# Editing a minibinder against a Bacteroidota sigma-70 factor

The starting design is a helical minibinder of 86 residues, set against an RNA polymerase sigma-70 factor from Bacteroidota. Its second helix lies across the target's helices, flanked by contacts from helices 1, 3 and 5. All structures here are computed rather than measured, so every effect on binding is a prediction.

Target: MPNDLQHRLIEGLRSGDRKIFEEIFRMYYSPLCRYCLRYVSDTQIAEEIVQDLFFRLWEKREKLILHLSLQSYLYKSVKNYSINYINQLKIQEKHRQYVGFNAKESQEPIDQLEEIDLELLINNTILKLPEKRREVFELSRHEGLKYSEIAEKLNISIKTVEAQMSKSLEQLRLVLKEYLPLILMVLINNMR

Starting design: MKIEMTKEDVERASRLLKSLEKLSETNAEIFIDVIFRSEEMGEGLEEHAEELTKRNPSPFEKAATPRQFLFRVFLYVVRELLAEFQ

This is the structural model for those sequences.
């Protein structure tokens, strides 16, 4: 059964069979996220890594060459992506801000999520951004300024504007993490 | 071929849709920015949106920005997907 299942999954994936991709996603998404937590400790980052893995798996499916089982490939890929992420985390304050801002409130069980007002959630997250980060974000998204215009207005580098925007969007992504698996399923249903 | 959704998945997606429908235009764009970090995922949705717009242009008319357009496409896709389970 397992070897026959794995061959069916690989051939179906390579041929673009969306039912097979759904089967792989449902079978491996949560276990891969749990495995990823051995390396990154942040559930939101683990989900991001696994989501990116699945998007790349679908995108590159026709040219997929597996010398190992699909399971071995997926776990090895998550491990490698996680290690690369860790190596890129030389800035510990960025990681702490990311985790500390969102970790406790966004990890509640599913029943509490069914009554979330996204409008309020997004607005409150923006209000809780550090003051200078919020200023950059609001100039970009509420006033429509280009990054170069923000840099000039605030007398900061464009790289600083980019970093502040990236950090703002990451904090919003952490708050919205519960919805990412559903969004990925929707996108996959509409790709090709 | 569509990915099958469990009953729990359908219920969660339905609640998400109701909340998305209440977003202001600005926060709808922020939502798209948050979700579409990969340019490749955004381009895929844009390509699909072109096909949908040819078939039923009304939901996508008068979008003021590319992000608003993508948000409306996303809402339409979620509604279409959920309709198959009702």
């Amino acid at each position: 059964m397992p070897n026959d299942l794995q061959h069916r999954l690989i051939e179906g994936l390579r041929s673009g069979d969306r039912k097979i991709f759904e089967e792989i996603f449902r079978m491996y998404y949560s276990p891969l996220c749990r495995y990823c937590l051995r390396y990154v400790s942040d559930t939101q980052i683990a989900e991001e890594i696994v989501q990116d893995l699945f998007f790349r798996l679908w995108e590159k499916r026709e040219k997929l060459i597996l010398h190992l089982s699909l399971q071995s490939y997926l776990y090895k890929s998550v491990k490698n992506y996680s290690i690369n992420y860790i190596n890129q985390l030389k800035i510990q304050e960025k990681h702490r801000q990311y985790v500390g801002f969102n970790a406790k409130e966004s990890q509640e069980p599913i029943d509490q999520l069914e009554e979330i007002d996204l409008e309020l959630l997004i607005n409150n997250t923006i209000l809780k951004l550090p003051e200078k980060r919020r200023e950059v974000f609001e100039l970009s998204r509420h006033e429509g300024l280009k990054y170069s215009e923000i840099a000039e207005k605030l007398n900061i580098s464009i790289k600083t504007v980019e970093a502040q925007m990236s950090k703002s969007l990451e904090q919003l992504r952490l708050v919205l993490k519960e919805y990412l698996p559903l969004i990925l399923m929707v996108l996959i249903n509409n790709m090709r | 071929m569509k990915i099958e959704m469990t009953k729990e998945d359908v219920e969660r997606a339905s609640r998400l849709l109701k909340s998305l429908e209440k977003l202001s235009e600005t926060n709808a764009e922020i939502f798209i920015d948050v979700i579409f970090r990969s340019e490749e995922m955004g381009e895929g949705l844009e390509e699909h949106a072109e096909e949908l717009t040819k078939r039923n242009p009304s939901p996508f008319e008068k979008a003021a920005t590319p992000r608003q357009f993508l948000f409306r496409v996303f809402l339409y896709v979620v509604r279409e997907l959920l309709a198959e389970f009702q």

Each round edits the working design, the best so far, and is compared with it. Only predicted gains carry forward. Residues belong to the binder unless marked as the target's.

## Helix 1 and the approach to helix 2

Round 1 makes E8R and R12H in helix 1, and predicted binding is about the same. R12 gives up a hydrogen bond to the backbone of target E178, while both new side chains only graze the target, suggesting that this bond is dispensable.

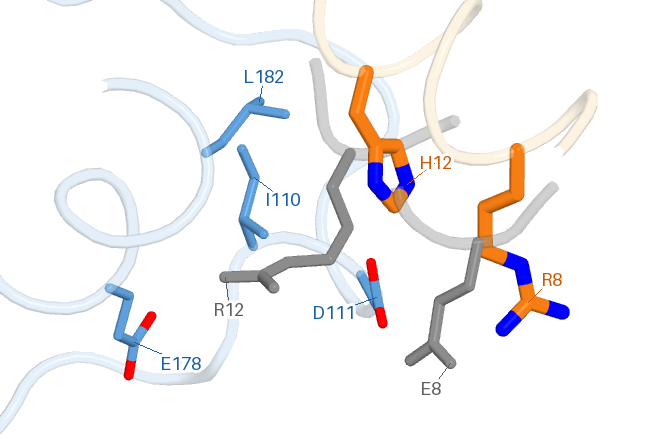
R12H and E8R near target D111, E178 and L182, with old side chains gray, new ones orange and target residues blue. Throughout, dashed lines are the polar contacts of just the one model drawn; the text follows the consensus of the predictions, so the two can differ.

Round 2, L23F in the loop before helix 2 and D33S within that helix, is predicted to bind worse. F23 keeps leucine's contacts and adds target I122. The salt bridge from D33 to target R141 becomes a serine hydrogen bond, plausibly a poor substitute for paired charges.

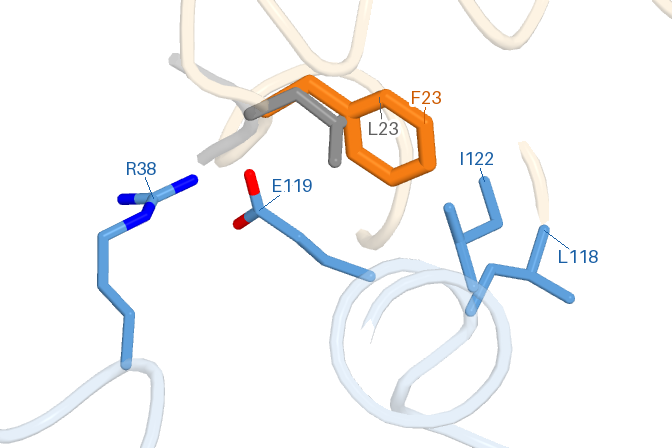
L23F beside target L118, E119 and I122.

Round 3 pairs T26I in helix 2 with E80K in helix 5 for a predicted gain. T26 only brushes target R141 and H142; in an adjusted pose, I26 rests against both, reaches target R38 and Y39, and forms a backbone hydrogen bond with target R38. Position 80 has no lasting contact either way. Added nonpolar packing is a likely explanation, though neither edit is isolated. Both carry forward.

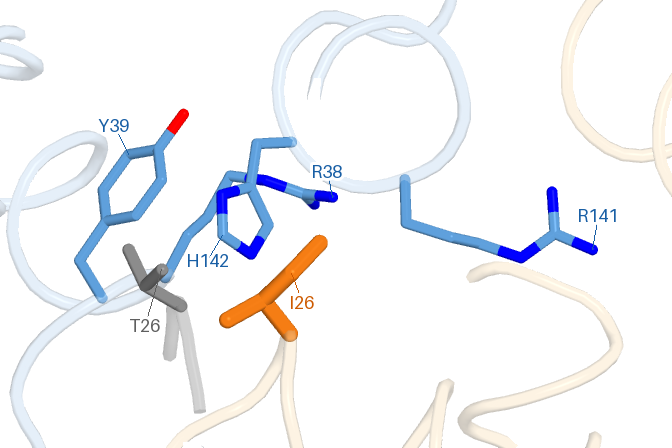
T26I among target R38, Y39, R141 and H142, with the old binder overlaid on the new pose.

## Helix 2 and its flanking helices

Round 4, G44E in helix 3 and L81V in helix 5, leaves predicted binding level. Position 44 stays clear of the target. V81 keeps leucine's contacts with target V186 and N189 and adds target N190, so a shorter hydrophobic side chain appears adequate.

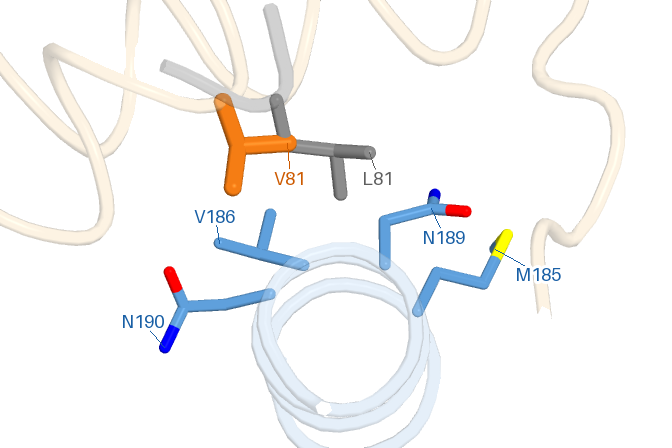
L81V beside target V186, N189 and N190.

Round 5 tries E25P in helix 2 and M41S in helix 3, with no appreciable predicted change. Proline loses glutamate's contact with target R38, which seems to matter little. Neither methionine nor serine at position 41 steadily engages the target in these poses.

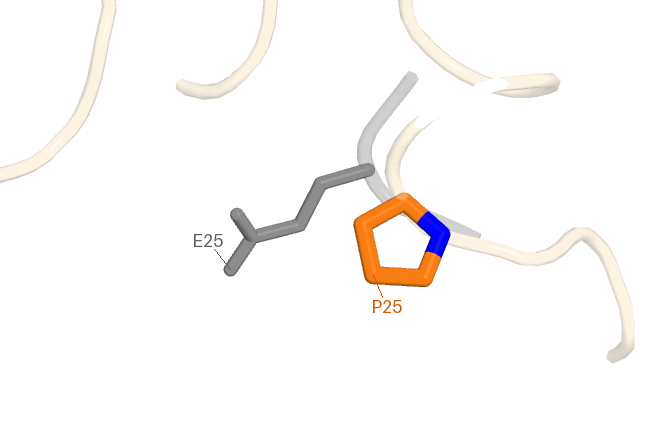
E25P with the old binder overlaid on the new pose and no target residue near enough to draw.

Round 6, K22R in helix 1 with D33W, brings a predicted loss. R22 loses lysine's salt bridge to target E115 and its backbone hydrogen bond to target S41. W33 spreads over target F137, R141, M165 and L169 but cannot pair charges as aspartate does. The added bulk apparently fails to repay the lost polar bonds.

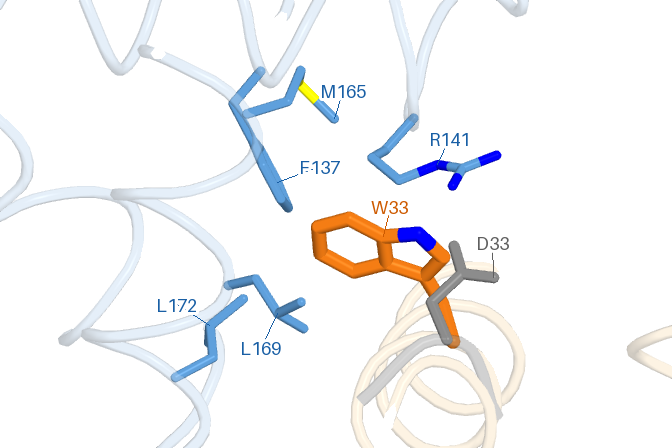
D33W among target F137, R141, M165 and L169.

In round 7, E25Q and V77Y are predicted to bind about as well as the working design. Position 25 again releases target R38. On helix 5, Y77 keeps valine's contact with target N190 and extends to target M191, perhaps too near the chain's end to offer firm support.

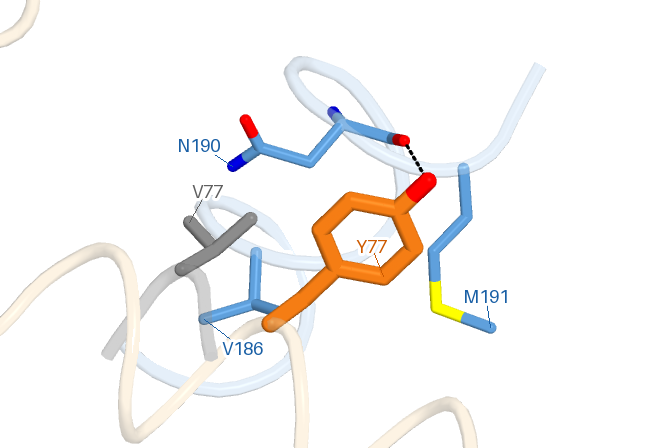
V77Y near target V186, N190 and M191, with the old binder overlaid on the new pose.

## Along helices 1 and 2

Round 8 puts E29L and F31H into helix 2, for a large predicted loss. Beforehand, E29 forms a salt bridge with target R38 and F31 lies against target I183. The variant cannot be placed reliably, so its contacts are unknown. Removing the charge pair or putting polar histidine against a hydrophobic surface could each contribute.

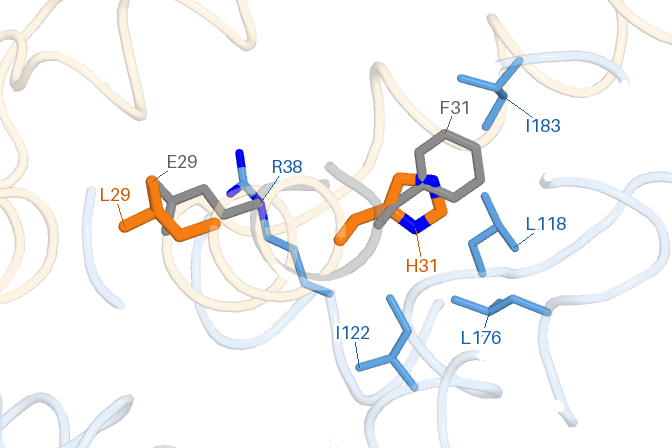
F31H and E29L with target R38, L118, I122, L176 and I183.

Round 9, F31I with F85E, is predicted to bind far worse. I31 still meets target I183 and adds target I122, while position 85 in helix 5 remains off the interface. The binder moves, and K22 loses its bonds to target S41 and E115. The edited residues' contacts do not explain so large a drop, though both replacements of F31 fit a preference for its large nonpolar ring.

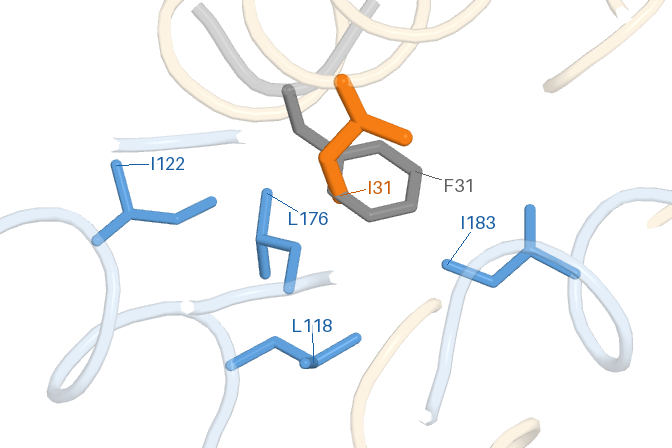
F31I among target L118, I122, L176 and I183.

Round 10 combines R15Y in helix 1 with R37E in helix 2, and predicted binding worsens. Y15 loses arginine's contact with target I116 and hydrogen bond to the backbone of target E114. E37 removes a like-charge pairing with target R173, but also most of the packing against it. Relieving that repulsion appears insufficient to offset the lost contacts.

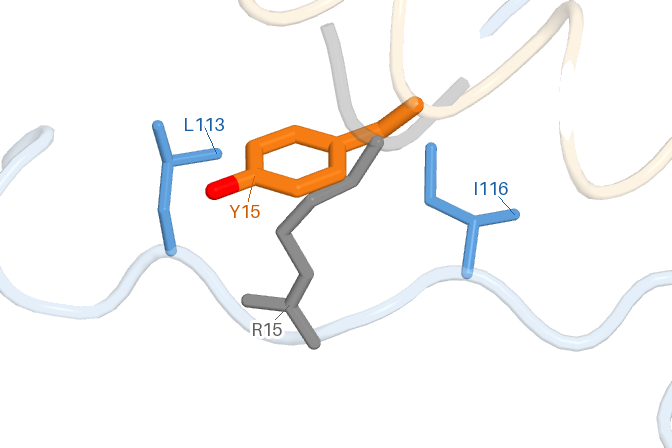
R15Y near target L113 and I116, with the old binder overlaid on the new pose.

Round 11, D33E and I35E in helix 2, gives a large predicted loss. The working design pairs D33 with target R141 and I35 with target I183; the variant has no dependable pose. Burying a charge at 35 is probably costly, and the longer acid at 33 may also fit poorly.

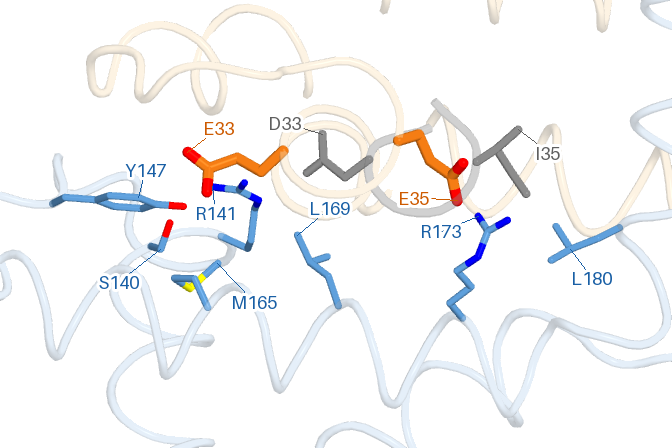
D33E and I35E overlaid on the earlier pose, near target R141, L169, R173 and L180.

With D33N and Q68L, round 12 is predicted to bind worse. Asparagine, similar in size to aspartate but neutral, loses the bridge to target R141 and only skims target L169 and R173. Position 68 in helix 5 loses just a faint contact with target R38, making the missing charge the likelier cause.

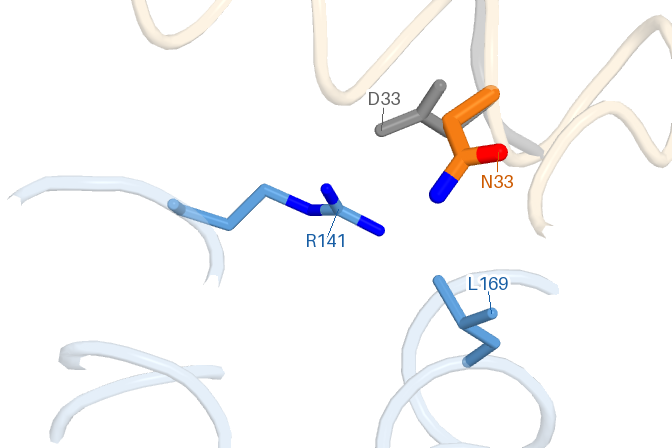
D33N beside target R141 and L169.

Round 13 introduces R15E and F74L and is predicted to bind better. E15 stays against target I116 without arginine's hydrogen bond to target E114. In helix 5, L74 keeps target I183 but releases target L187. As the binder resettles, L16 reaches target I183, I3 target N189 and R37 target L169. The benefit may come from this overall fit, since the edited sites themselves lose contacts. Both edits carry forward.

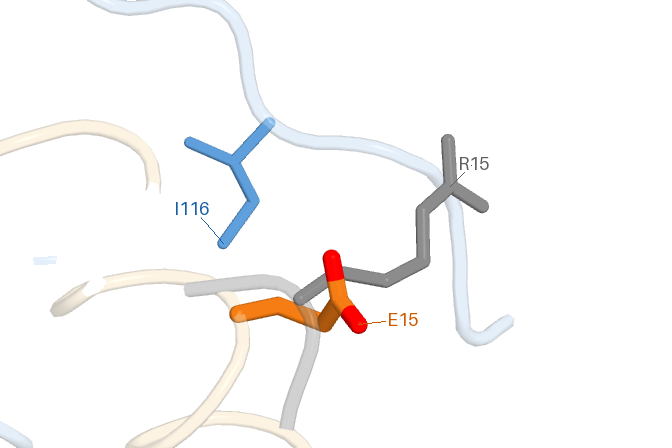
R15E beside target I116, with the old binder overlaid on the new pose.

## Helix 2 and the target's C-terminal end

Round 14 makes N27Y and F36N in helix 2, with a steep predicted loss. In the working design, N27 hydrogen-bonds to target E119 and N123, while F36 has no persistent partner. No trustworthy pose emerges for the variant, but a bulky tyrosine seems unlikely to reproduce the small amide's bonds.

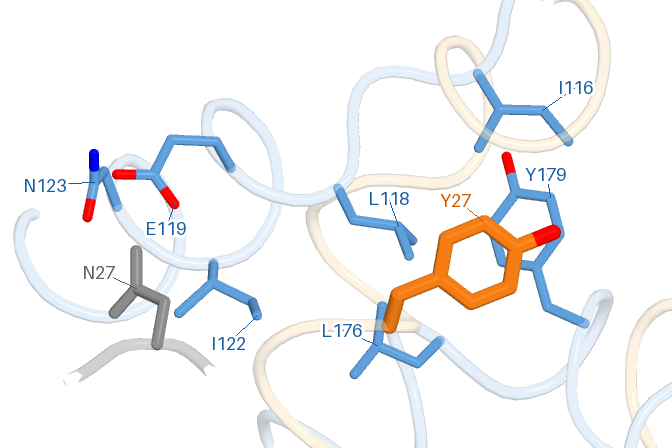
N27Y overlaid on the earlier pose, near target E119, I122 and N123.

Round 15, D9Q in helix 1 with V77K, is predicted to bind worse. Q9 firms up a marginal contact with target M185. K77, replacing a scarcely engaged valine, meets target F55 and N190 and forms a salt bridge with target D52. However, the binder shifts and R37 loses its bridge to target E170, which may outweigh those additions.

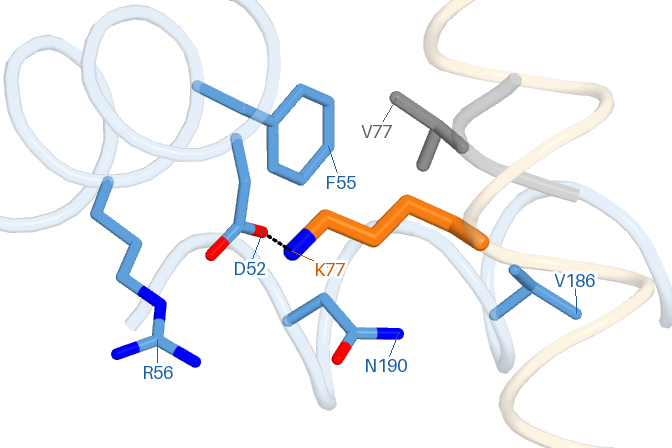
V77K near target D52, F55 and N190, with the old binder overlaid on the new pose.

Round 16 shortens side chains with I35V and L81V, giving a predicted loss. V35 hardly reaches target I183, where isoleucine sits snugly, and V81 trades target N189 for target N190. Since L81V is tolerated in round 4, I35V is the likelier cause, although the backgrounds differ.

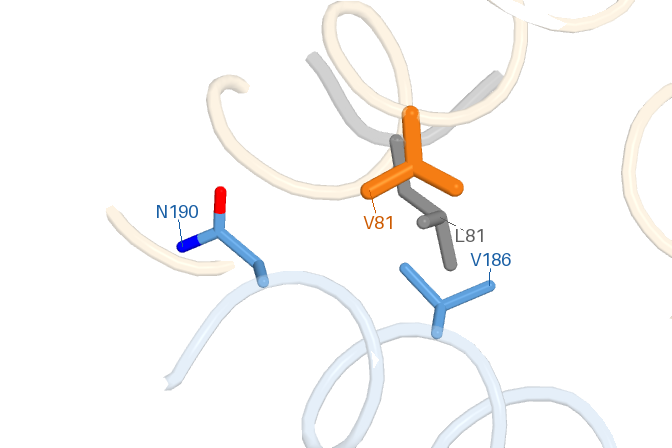
L81V near target V186 and N190, with the old binder overlaid on the new pose.

Round 17, N27Q with E40R in helix 3, is predicted to bind much worse. Q27 keeps the hydrogen bond to target N123 but loses the one to target E119, which also loses its backbone bond with S24. Position 40 leaves target L184 for a salt bridge with target D52, close to the like-charged target R56. The longer amide, the repulsion or both may be responsible.

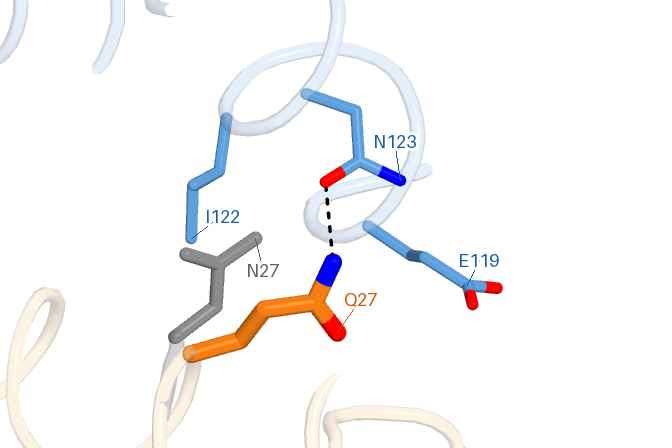
N27Q beside target E119, I122 and N123, with the old binder overlaid on the new pose.

## The whole interface

The best design comes from round 13. It carries R15E, T26I, F74L and E80K, and is predicted to bind far better than the start.

Final design: MKIEMTKEDVERASELLKSLEKLSEINAEIFIDVIFRSEEMGEGLEEHAEELTKRNPSPFEKAATPRQFLFRVLLYVVRKLLAEFQ

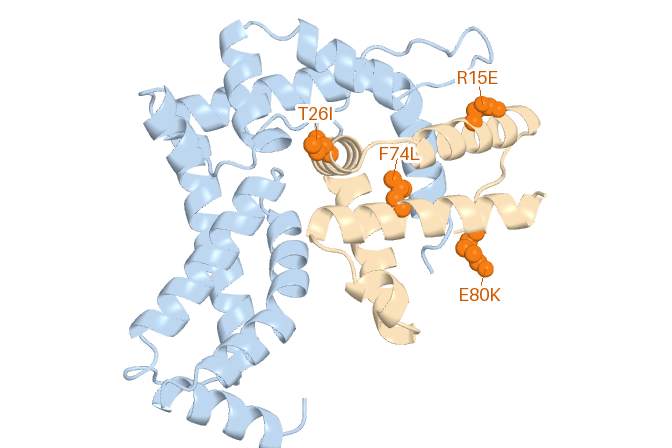
The final complex, with the target pale blue, the binder pale orange and side chains differing from the start as orange spheres.

The predictions favor a hydrophobic helix 2 face held by closely fitted polar residues. I30, F31, V34 and I35 cover a surface including target I122, F137, L176 and I183, with phenylalanine preferred at 31 and isoleucine at 35. Nonpolar I26 extends this face to target H142. The favored polar groups are short: N27 for target E119 and N123, and D33 for target R141.

Around them, L16, L20 and L23 gather on target L118, R37 pairs with target E170, and hydrophobic M41, L74 and L81 meet the target's C-terminal helix. Because edits come in pairs, each positional preference is an inference. The predictions argue against polar groups at 31 or 35, larger residues at 27, replacing D33, and gaining peripheral salt bridges at the expense of helix 2's contacts.